The starting design is a 72-residue minibinder, two helices joined by a loop, and modelling cannot say with confidence where it sits on its target. That target is the bifunctional inhibitor/plant lipid transfer protein/seed storage helical domain-containing protein of Amborella trichopoda. All structures and outcomes here are computed, not measured.

Target sequence: MAQIRVSGLAILAMVVLSAYETDAQLLLCAQVNIYLLPCRASILDSNILPTSICCSSLQALATLSLGPPDRRKECCQCCKNYLLSLNILVALNLFNQCNCNPGFPFDPNFDCNSL

Starting binder sequence: DPKLAKHQRKEAKFDKEYAKGAKELLGRLFDAIANHGSKEEVAAYLKDIKDFEKKMIKLYDEAVKAGKEAEQ

Folding the sequences together gives this model.
């Protein structure tokens, strides 16, 4: 029997689709991804210090996340999915390096539902 | 040093295009939410975001390549 239990990638895709209750979540994660773009170098290589534009973008992410309304859970999931899509499997220190706090860690293993 | 200058120009181009594009896309997002955007408006916005991401990744890769050439 070909078990469609599938790899972790297929399960992740199905979870992401089922967790998207509305187009609003898709739009939010698209916006979060825009804020993460200038940080791409520092995300891929922790030895690269974030640029001023990266840090300004993360401050905008923190403002988006903390609200109002409180979007920490949703932004946490967007960031987690972004890290996983890049095969980043450990926590990054980027929010602290930019002196900002979106209300959750930049950590692909963090339980965003705990927010 | 012309290789370092090229690297700096590629980084500056990334920063400039990001700042302009992100500001424009954020303005459209708030308009789409306020107008309870139609399915077509949401799809067009998501497409423009994907196009912007592709452009920015290309500019990022060019800056990285220029940086590696400047180190050698």
């Amino acid at each position: 029997m070909a078990q469609i239990r599938v790899s972790g990638l297929a399960i992740l895709a199905m979870v992401v689709l089922s967790a998207y209750e509305t187009d609003a979540q898709l739009l939010l994660c698209a916006q979060v991804n825009i804020y993460l773009l200038p940080c791409r170098a520092s995300i891929l290589d922790s030895n690269i210090l974030p640029t001023s534009i990266c840090c300004s973008s993360l401050q905008a992410l923190a403002t988006l996340s903390l609200g109002p309304p409180d979007r920490r859970k949703e932004c946490c999931q967007c960031c987690k999915n972004y890290l996983l899509s890049l095969n980043i499997l450990v926590a990054l220190n980027l929010f602290n390096q930019c002196n900002c706090n979106p209300g959750f860690p930049f950590d692909p293993n963090f339980d965003c539902n705990s927010l | 040093d012309p290789k370092l200058a090229k690297h700096q120009r590629k980084e500056a181009k990334f920063d400039k295009e990001y700042a302009k594009g992100a500001k424009e896309l954020l303005g459209r997002l708030f308009d789409a939410i306020a107008n309870h955007g139609s399915k077509e408006e949401v799809a067009a916005y998501l497409k423009d975001i994907k196009d912007f991401e592709k452009k920015m990744i290309k500019l990022y890769d060019e800056a990285v390549k220029a940086g590696k050439e400047a180190e050698q």

Each mutant carries replacements in the binder and is compared with the parent, the best design up to that point.

What does p.Phe30Asn + p.Ile49Val do to the starting design?

Prediction: The pair is predicted to be highly advantageous, and this mutant becomes the parent. The binder now has a defined placement, with Val49 of its second helix against target Ala30 and Ile34, a nonpolar patch suited to a compact side chain. Binder Asn30, on the first helix, has no consistent partner. Shedding bulk may let the helices approach the target, but neither replacement can be credited alone.

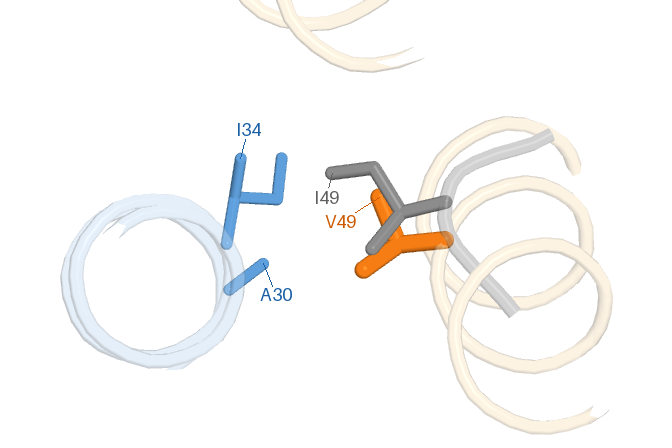
The p.Ile49Val site, with the old side chain in gray, the new one in orange, and target Ala30 and Ile34 in blue. Throughout, dashed lines are the polar contacts of just the one model drawn; the text follows the consensus of the predictions, so the two can differ.

How does p.Leu46Phe + p.Tyr60Trp fare on the second helix?

Prediction: It comes out far behind, and the parent stays. Phe46 keeps leucine's contacts with target Leu26 and Leu27 and adds Ala30. Trp60 touches only target Ala41, where tyrosine also reaches Arg40 and Leu44. Binder His36 picks up target Tyr20, but the salt bridge from binder Lys39 to target Asp23 disappears, as does the hydrogen bond from binder Glu53 to target Asn33. Either larger ring could be shifting the helix.

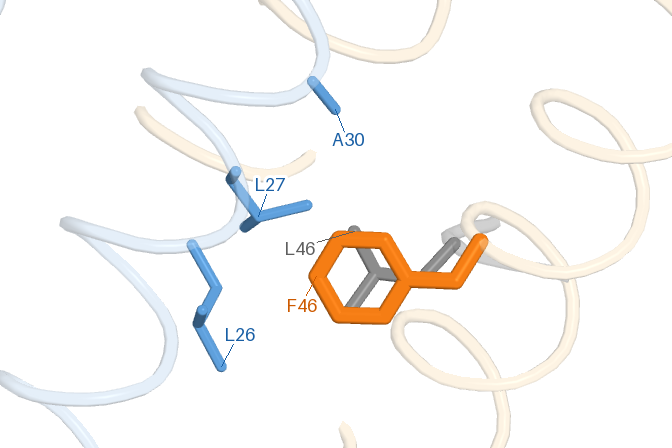
The replacement p.Leu46Phe beside target Leu26, Leu27 and Ala30.

What follows from p.Ala22Trp + p.Met56Arg?

Prediction: This combination is predicted to be severely damaging and is dropped. In the parent, Ala22 grazes target Ile34 and Met56 rests on target Leu37; the mutant can no longer be placed reliably. A bulky ring in a small space or a charge beside a nonpolar surface might be responsible, but their effects are not separated.

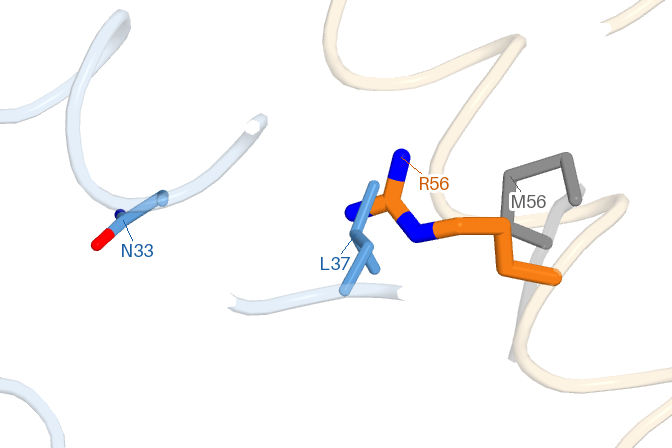
The p.Met56Arg site with target Asn33 and Leu37, the mutant overlaid on the parent's pose.

Does p.Ala34Leu make a difference?

Prediction: The mutant comes out about level, so the parent is kept. Binder Ala34, late in the first helix, only brushes target Leu27, and leucine finds no lasting contact. Its extra nonpolar surface apparently goes unused.

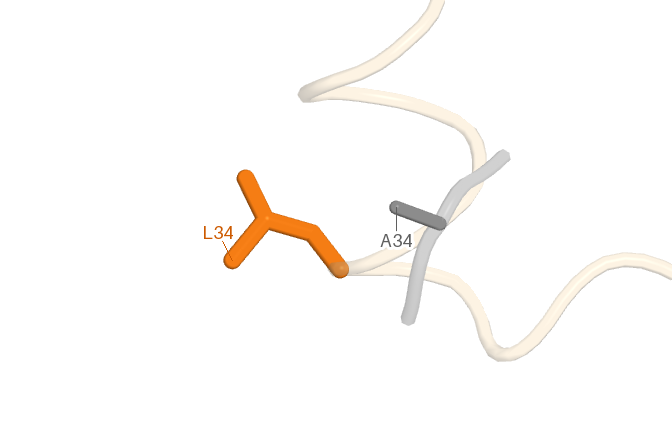
The p.Ala34Leu site, with the parent overlaid on the mutant's pose and no target residue near enough to draw.

What happens with p.Tyr45Val?

Prediction: Valine comes out ahead and is carried forward. The parent's tyrosine, on the second helix, lies against target Leu27, which valine scarcely reaches. The first helix, however, gains contacts: binder Leu29 meets target Ala30, binder Ala32 meets target Leu27, and binder Asn30 hydrogen-bonds to target Gln31. Binder Leu25 and Tyr60 leave target Ile34 and Leu44, respectively, and the salt bridge to target Asp23 opens. Removing the ring plausibly lets the binder settle into a better overall fit.

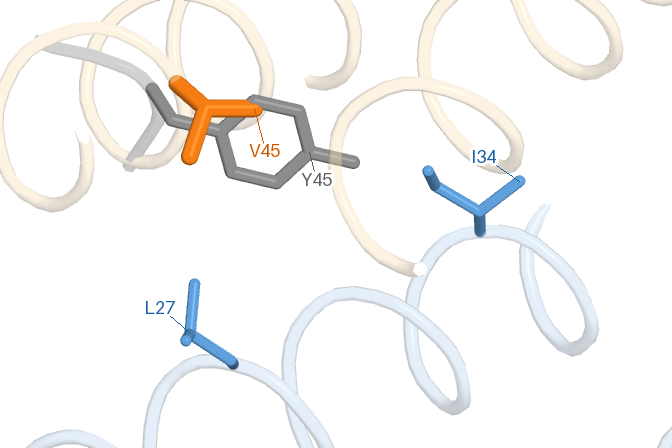
A view of p.Tyr45Val with target Leu27 and Ile34.

Where does p.Ile33Thr + p.Leu46Phe stand?

Prediction: It falls far behind the parent and is set aside. Binder Ile33 packs against target Leu27, whereas threonine merely skims target Tyr20, Leu27 and Gln31. Phe46 still covers target Leu26 and Leu27, but hydrogen bonds to target Gln31 and Asn33 vanish, and binder Val49 loses target Ala30. Both mutants containing Phe46 fare badly, which casts suspicion on the ring, although it is never tested alone.

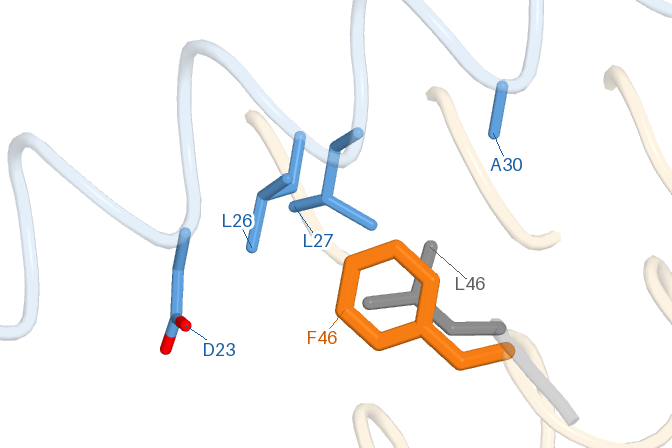
The replacement p.Leu46Phe among target Asp23, Leu26, Leu27 and Ala30.

What is the effect of p.Leu26Tyr + p.Val42Leu?

Prediction: Together they are predicted to be strongly damaging, and neither is kept. Both enlarged side chains retain their partners: target Gln31, Ile34 and Tyr35 for binder position 26, and target Asp23 and Leu27 for position 42. Binder Leu25 and Phe52 gain target Ile34, while binder Ala32 loses target Leu27. Crowding is possible, but the contacts do not explain so large a decline.

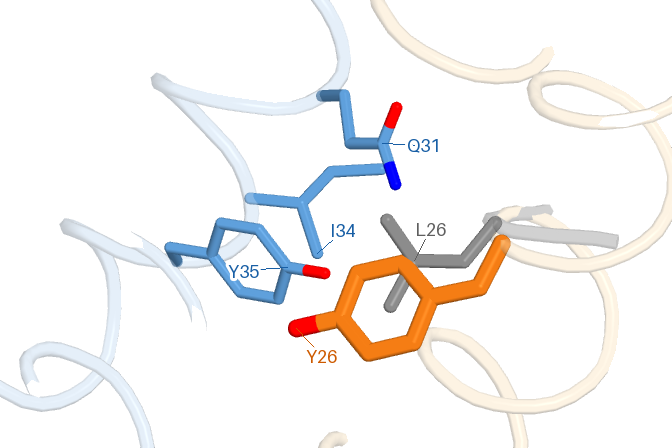
The p.Leu26Tyr site with target Gln31, Ile34 and Tyr35.

How does the interface respond to p.Asn30Thr?

Prediction: Threonine is predicted to be tolerated, with no gain, so Asn30 stays in the binder. Each hydrogen-bonds to target Gln31, suggesting that either a small hydroxyl-bearing side chain or an amide can serve here.

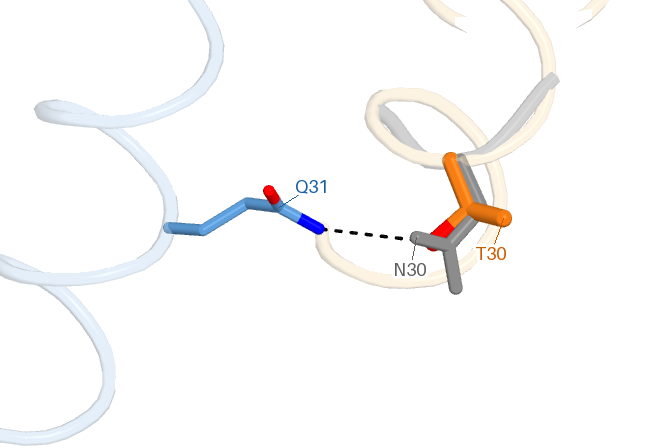
The replacement p.Asn30Thr next to target Gln31.

What comes of p.Tyr18Ile?

Prediction: This mutant comes out behind and is not retained. On the binder's first helix, Tyr18 spreads over target Ile34, Leu37, Pro38 and Ile53, and hydrogen-bonds to target Ser57 and the Ile34 backbone. Isoleucine keeps only Leu37 and Pro38, and binder Phe14 also loses target Pro38. The cost could lie in the reduced packing, the missing hydrogen bonds, or both.

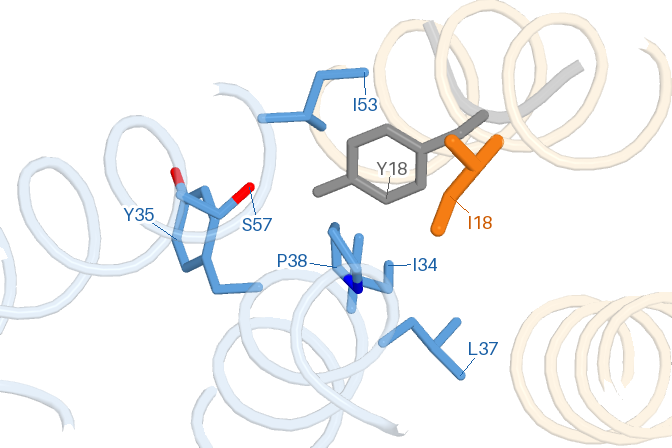
A view of p.Tyr18Ile with target Ile34, Tyr35, Leu37, Pro38, Ile53 and Ser57.

And p.Tyr18Phe, at the same position?

Prediction: Phenylalanine roughly ties with the parent, which keeps its tyrosine. The ring still covers target Ile34, Leu37, Pro38 and Ile53, although its hydrogen bonds are gone. Elsewhere, binder Tyr60 gains a hydrogen bond to the backbone of target Ala41. Set beside the isoleucine result, this suggests that broad aromatic packing matters more than the hydroxyl.

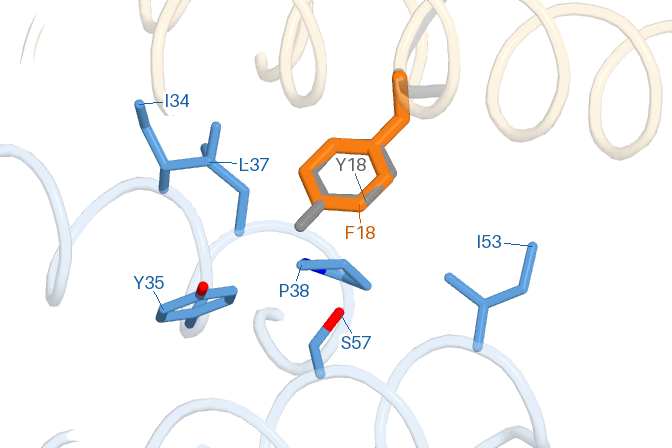
A view of p.Tyr18Phe with target Ile34, Tyr35, Leu37, Pro38, Ile53 and Ser57.

Does p.Lys39Asn alter the picture?

Prediction: It is predicted to be tolerated but is not adopted. In this parent, Lys39, early in the second helix, has no stable hold on the target, and asparagine only just reaches target Asp23. There seems to be little to lose or gain.

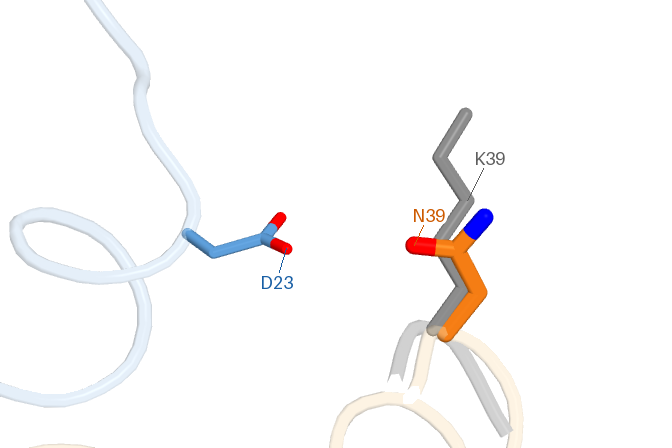
The p.Lys39Asn site near target Asp23.

What about p.Ile57Val?

Prediction: The outcome is essentially unchanged, and the parent stands. Valine, one carbon smaller, leans on target Arg40 as isoleucine does. The hydrogen bond between binder Glu53 and target Asn33 is lost without evident cost, so it appears dispensable.

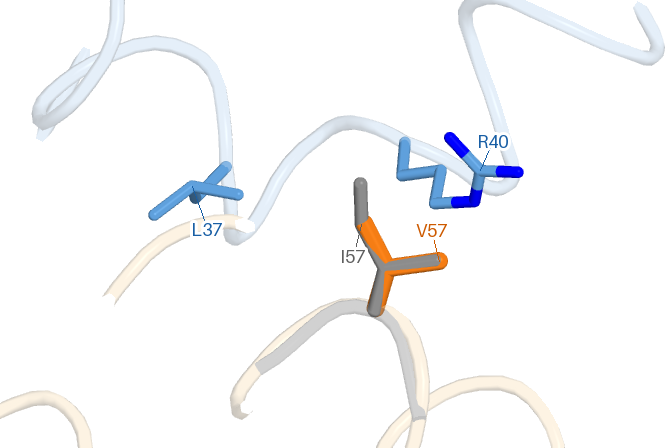
The replacement p.Ile57Val with target Leu37 and Arg40.

How does p.Leu26Phe + p.Leu29His compare with the parent?

Prediction: The mutant comes out far behind and is discarded. Phe26 retains target Gln31, Ile34 and Tyr35. His29 keeps target Leu27 and Gln31 and hydrogen-bonds to the Leu27 backbone, but gives up target Ala30. Binder Leu25 and Val45 gain packing, while binder Asn30 loses its bond to target Gln31 and binder Ala32 leaves target Leu27. Two rings on neighbouring helical turns may be too bulky for this close approach, though either could be the main cause.

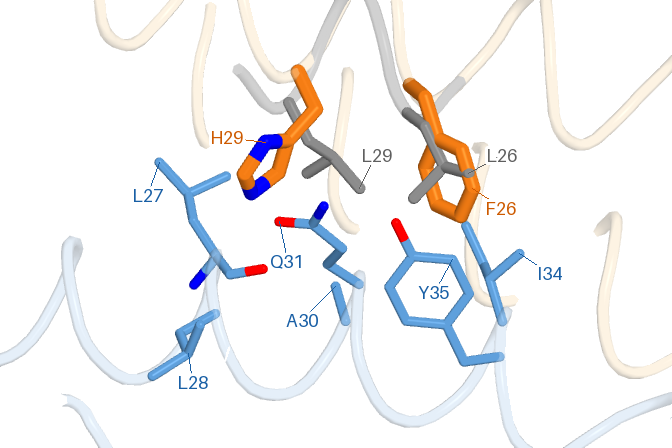
The replacements p.Leu26Phe + p.Leu29His facing target Leu27, Leu28, Ala30, Gln31, Ile34 and Tyr35.

What does p.Leu29Thr + p.Tyr60Gln bring?

Prediction: The pair is predicted to be advantageous, and the mutant becomes the parent. Thr29 loses leucine's contact with target Ala30 but still touches Leu27 and Gln31, now hydrogen-bonding to the latter. Gln60 preserves tyrosine's packing on target Arg40 and Ala41 and adds hydrogen bonds to Arg40 and the Leu37 backbone. Binder Lys39 regains its salt bridge with target Asp23, while binder Glu53 releases target Asn33. Both new side chains seem to suit partly polar surroundings, but their individual shares are unknown.

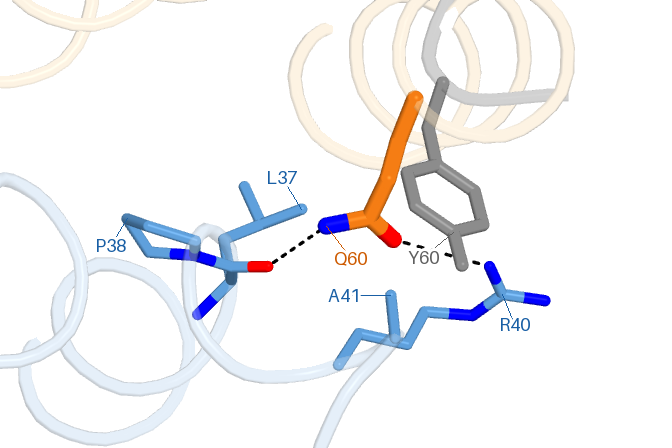
The p.Tyr60Gln site with target Leu37, Pro38, Arg40 and Ala41.

What results from p.Lys39Met + p.Lys68Arg?

Prediction: It comes out neither ahead nor behind, leaving the parent in place. Met39 abandons lysine's packing and salt bridge with target Asp23. At the other end of the second helix, Arg68 forms a salt bridge with target Asp45, which lysine hardly reaches. The changes may cancel, or these outlying charge pairs may both count for little.

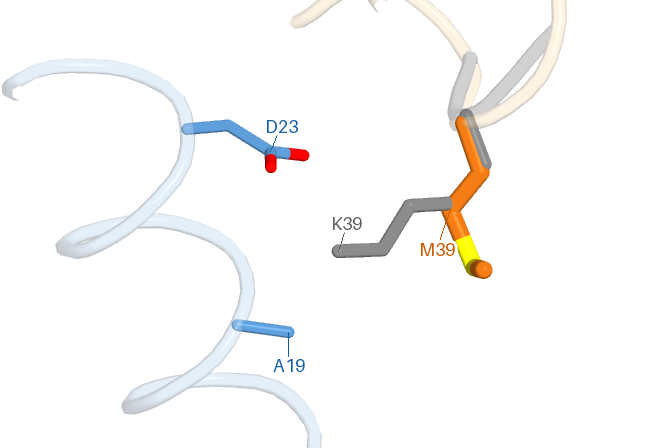
The replacement p.Lys39Met near target Ala19 and Asp23.

How does p.Asp15Asn + p.Ala19Leu do on the first helix?

Prediction: The combination is predicted to be tolerated, without displacing the parent. Asn15 touches target Ile53 as aspartate does, and Leu19 reaches that residue too, where alanine has no regular contact. Binder Glu53 recovers its bond to target Asn33, while binder Lys39 stops packing against target Asp23. Extra coverage of target Ile53 brings no apparent net benefit.

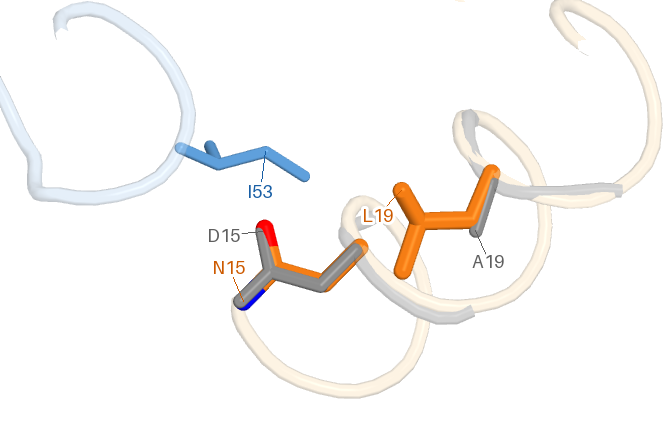
The replacements p.Asp15Asn + p.Ala19Leu beside target Ile53.

Does p.Ile57Leu shift the balance?

Prediction: Mutant and parent come out about even, and isoleucine is retained. Leucine also rests on target Arg40, but that arginine loses its contacts with binder Gln60 and its salt bridge with binder Asp61. Gln60 instead bonds to the backbone of target Pro38 and Ala41, and binder Phe14 gains target Leu37. This region seems to allow alternative polar arrangements.

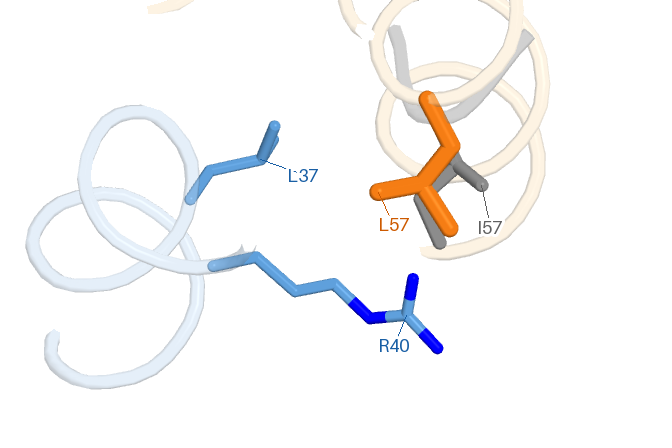
A view of p.Ile57Leu with target Leu37 and Arg40.

What is the outcome of p.His36Glu + p.Met56Lys?

Prediction: The pair is predicted to be tolerated, and the parent remains. In the binder's loop, Glu36 keeps histidine's contact with target Tyr20. Lys56 lies on target Leu37 as methionine does, presumably using its hydrocarbon stem. Binder Ile57 gains target Leu37 as binder Glu53 loses it, and binder Gln60 lets go of target Arg40. A positive charge at position 56 is thus not enough in itself to explain the earlier p.Ala22Trp + p.Met56Arg result.

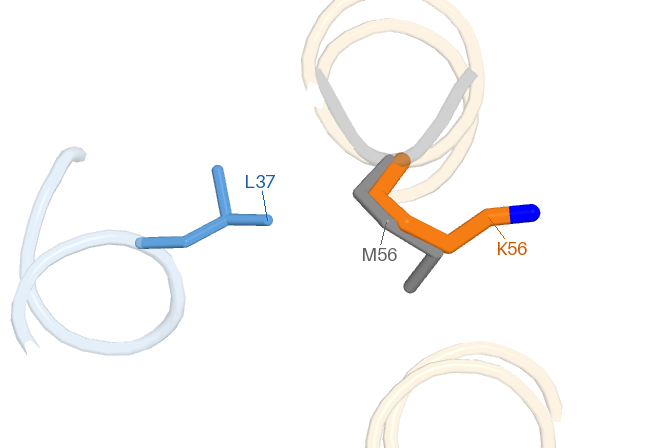
The p.Met56Lys site against target Leu37.

The best design overall carries p.Leu29Thr + p.Phe30Asn + p.Tyr45Val + p.Ile49Val + p.Tyr60Gln. It comes out far ahead of the starting design in the prediction, and its interface is modelled with confidence.

Final binder sequence: DPKLAKHQRKEAKFDKEYAKGAKELLGRTNDAIANHGSKEEVAAVLKDVKDFEKKMIKLQDEAVKAGKEAEQ

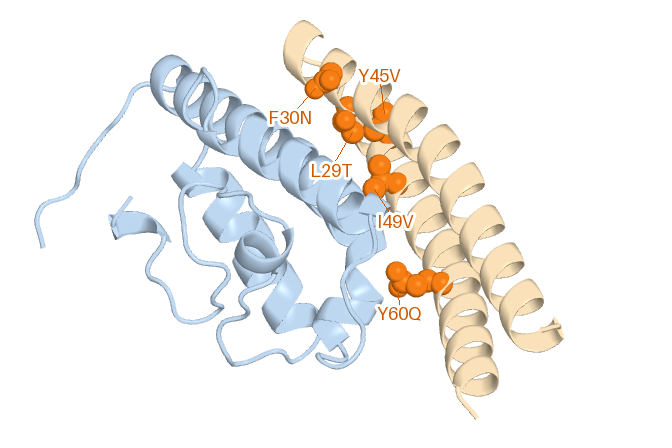
The whole final complex, with the target in pale blue, the binder in pale orange, and side chains that differ from the start as orange spheres.

What, then, does this target want from a binder?

The predictions favor compact side chains along the target's helical surface around Leu27, Ala30 and Ile34. Binder Leu26, Ala32, Ile33, Val42, Leu46 and Val49 supply that nonpolar packing, and valine is preferred to tyrosine at position 45. A ring is favored at binder position 18, where tyrosine or phenylalanine spans target Ile34, Leu37, Pro38 and Ile53. Binder Phe52, Glu53 and Met56 also cover target Leu37.

Beside the target's polar groups, the favored design combines packing with hydrogen bonds: Thr29 and asparagine or threonine at position 30 face target Gln31, while Gln60 faces target Arg40 and the nearby backbone. The support for Thr29 and Gln60 is joint. Binder positions 15, 19, 34, 36, 39, 57 and 68 accept the replacements tried with little net effect.

The predictions argue against trading the ring at binder position 18 for isoleucine, and against adding bulk at positions 22, 26, 42 and 46, though the latter warning rests entirely on paired replacements.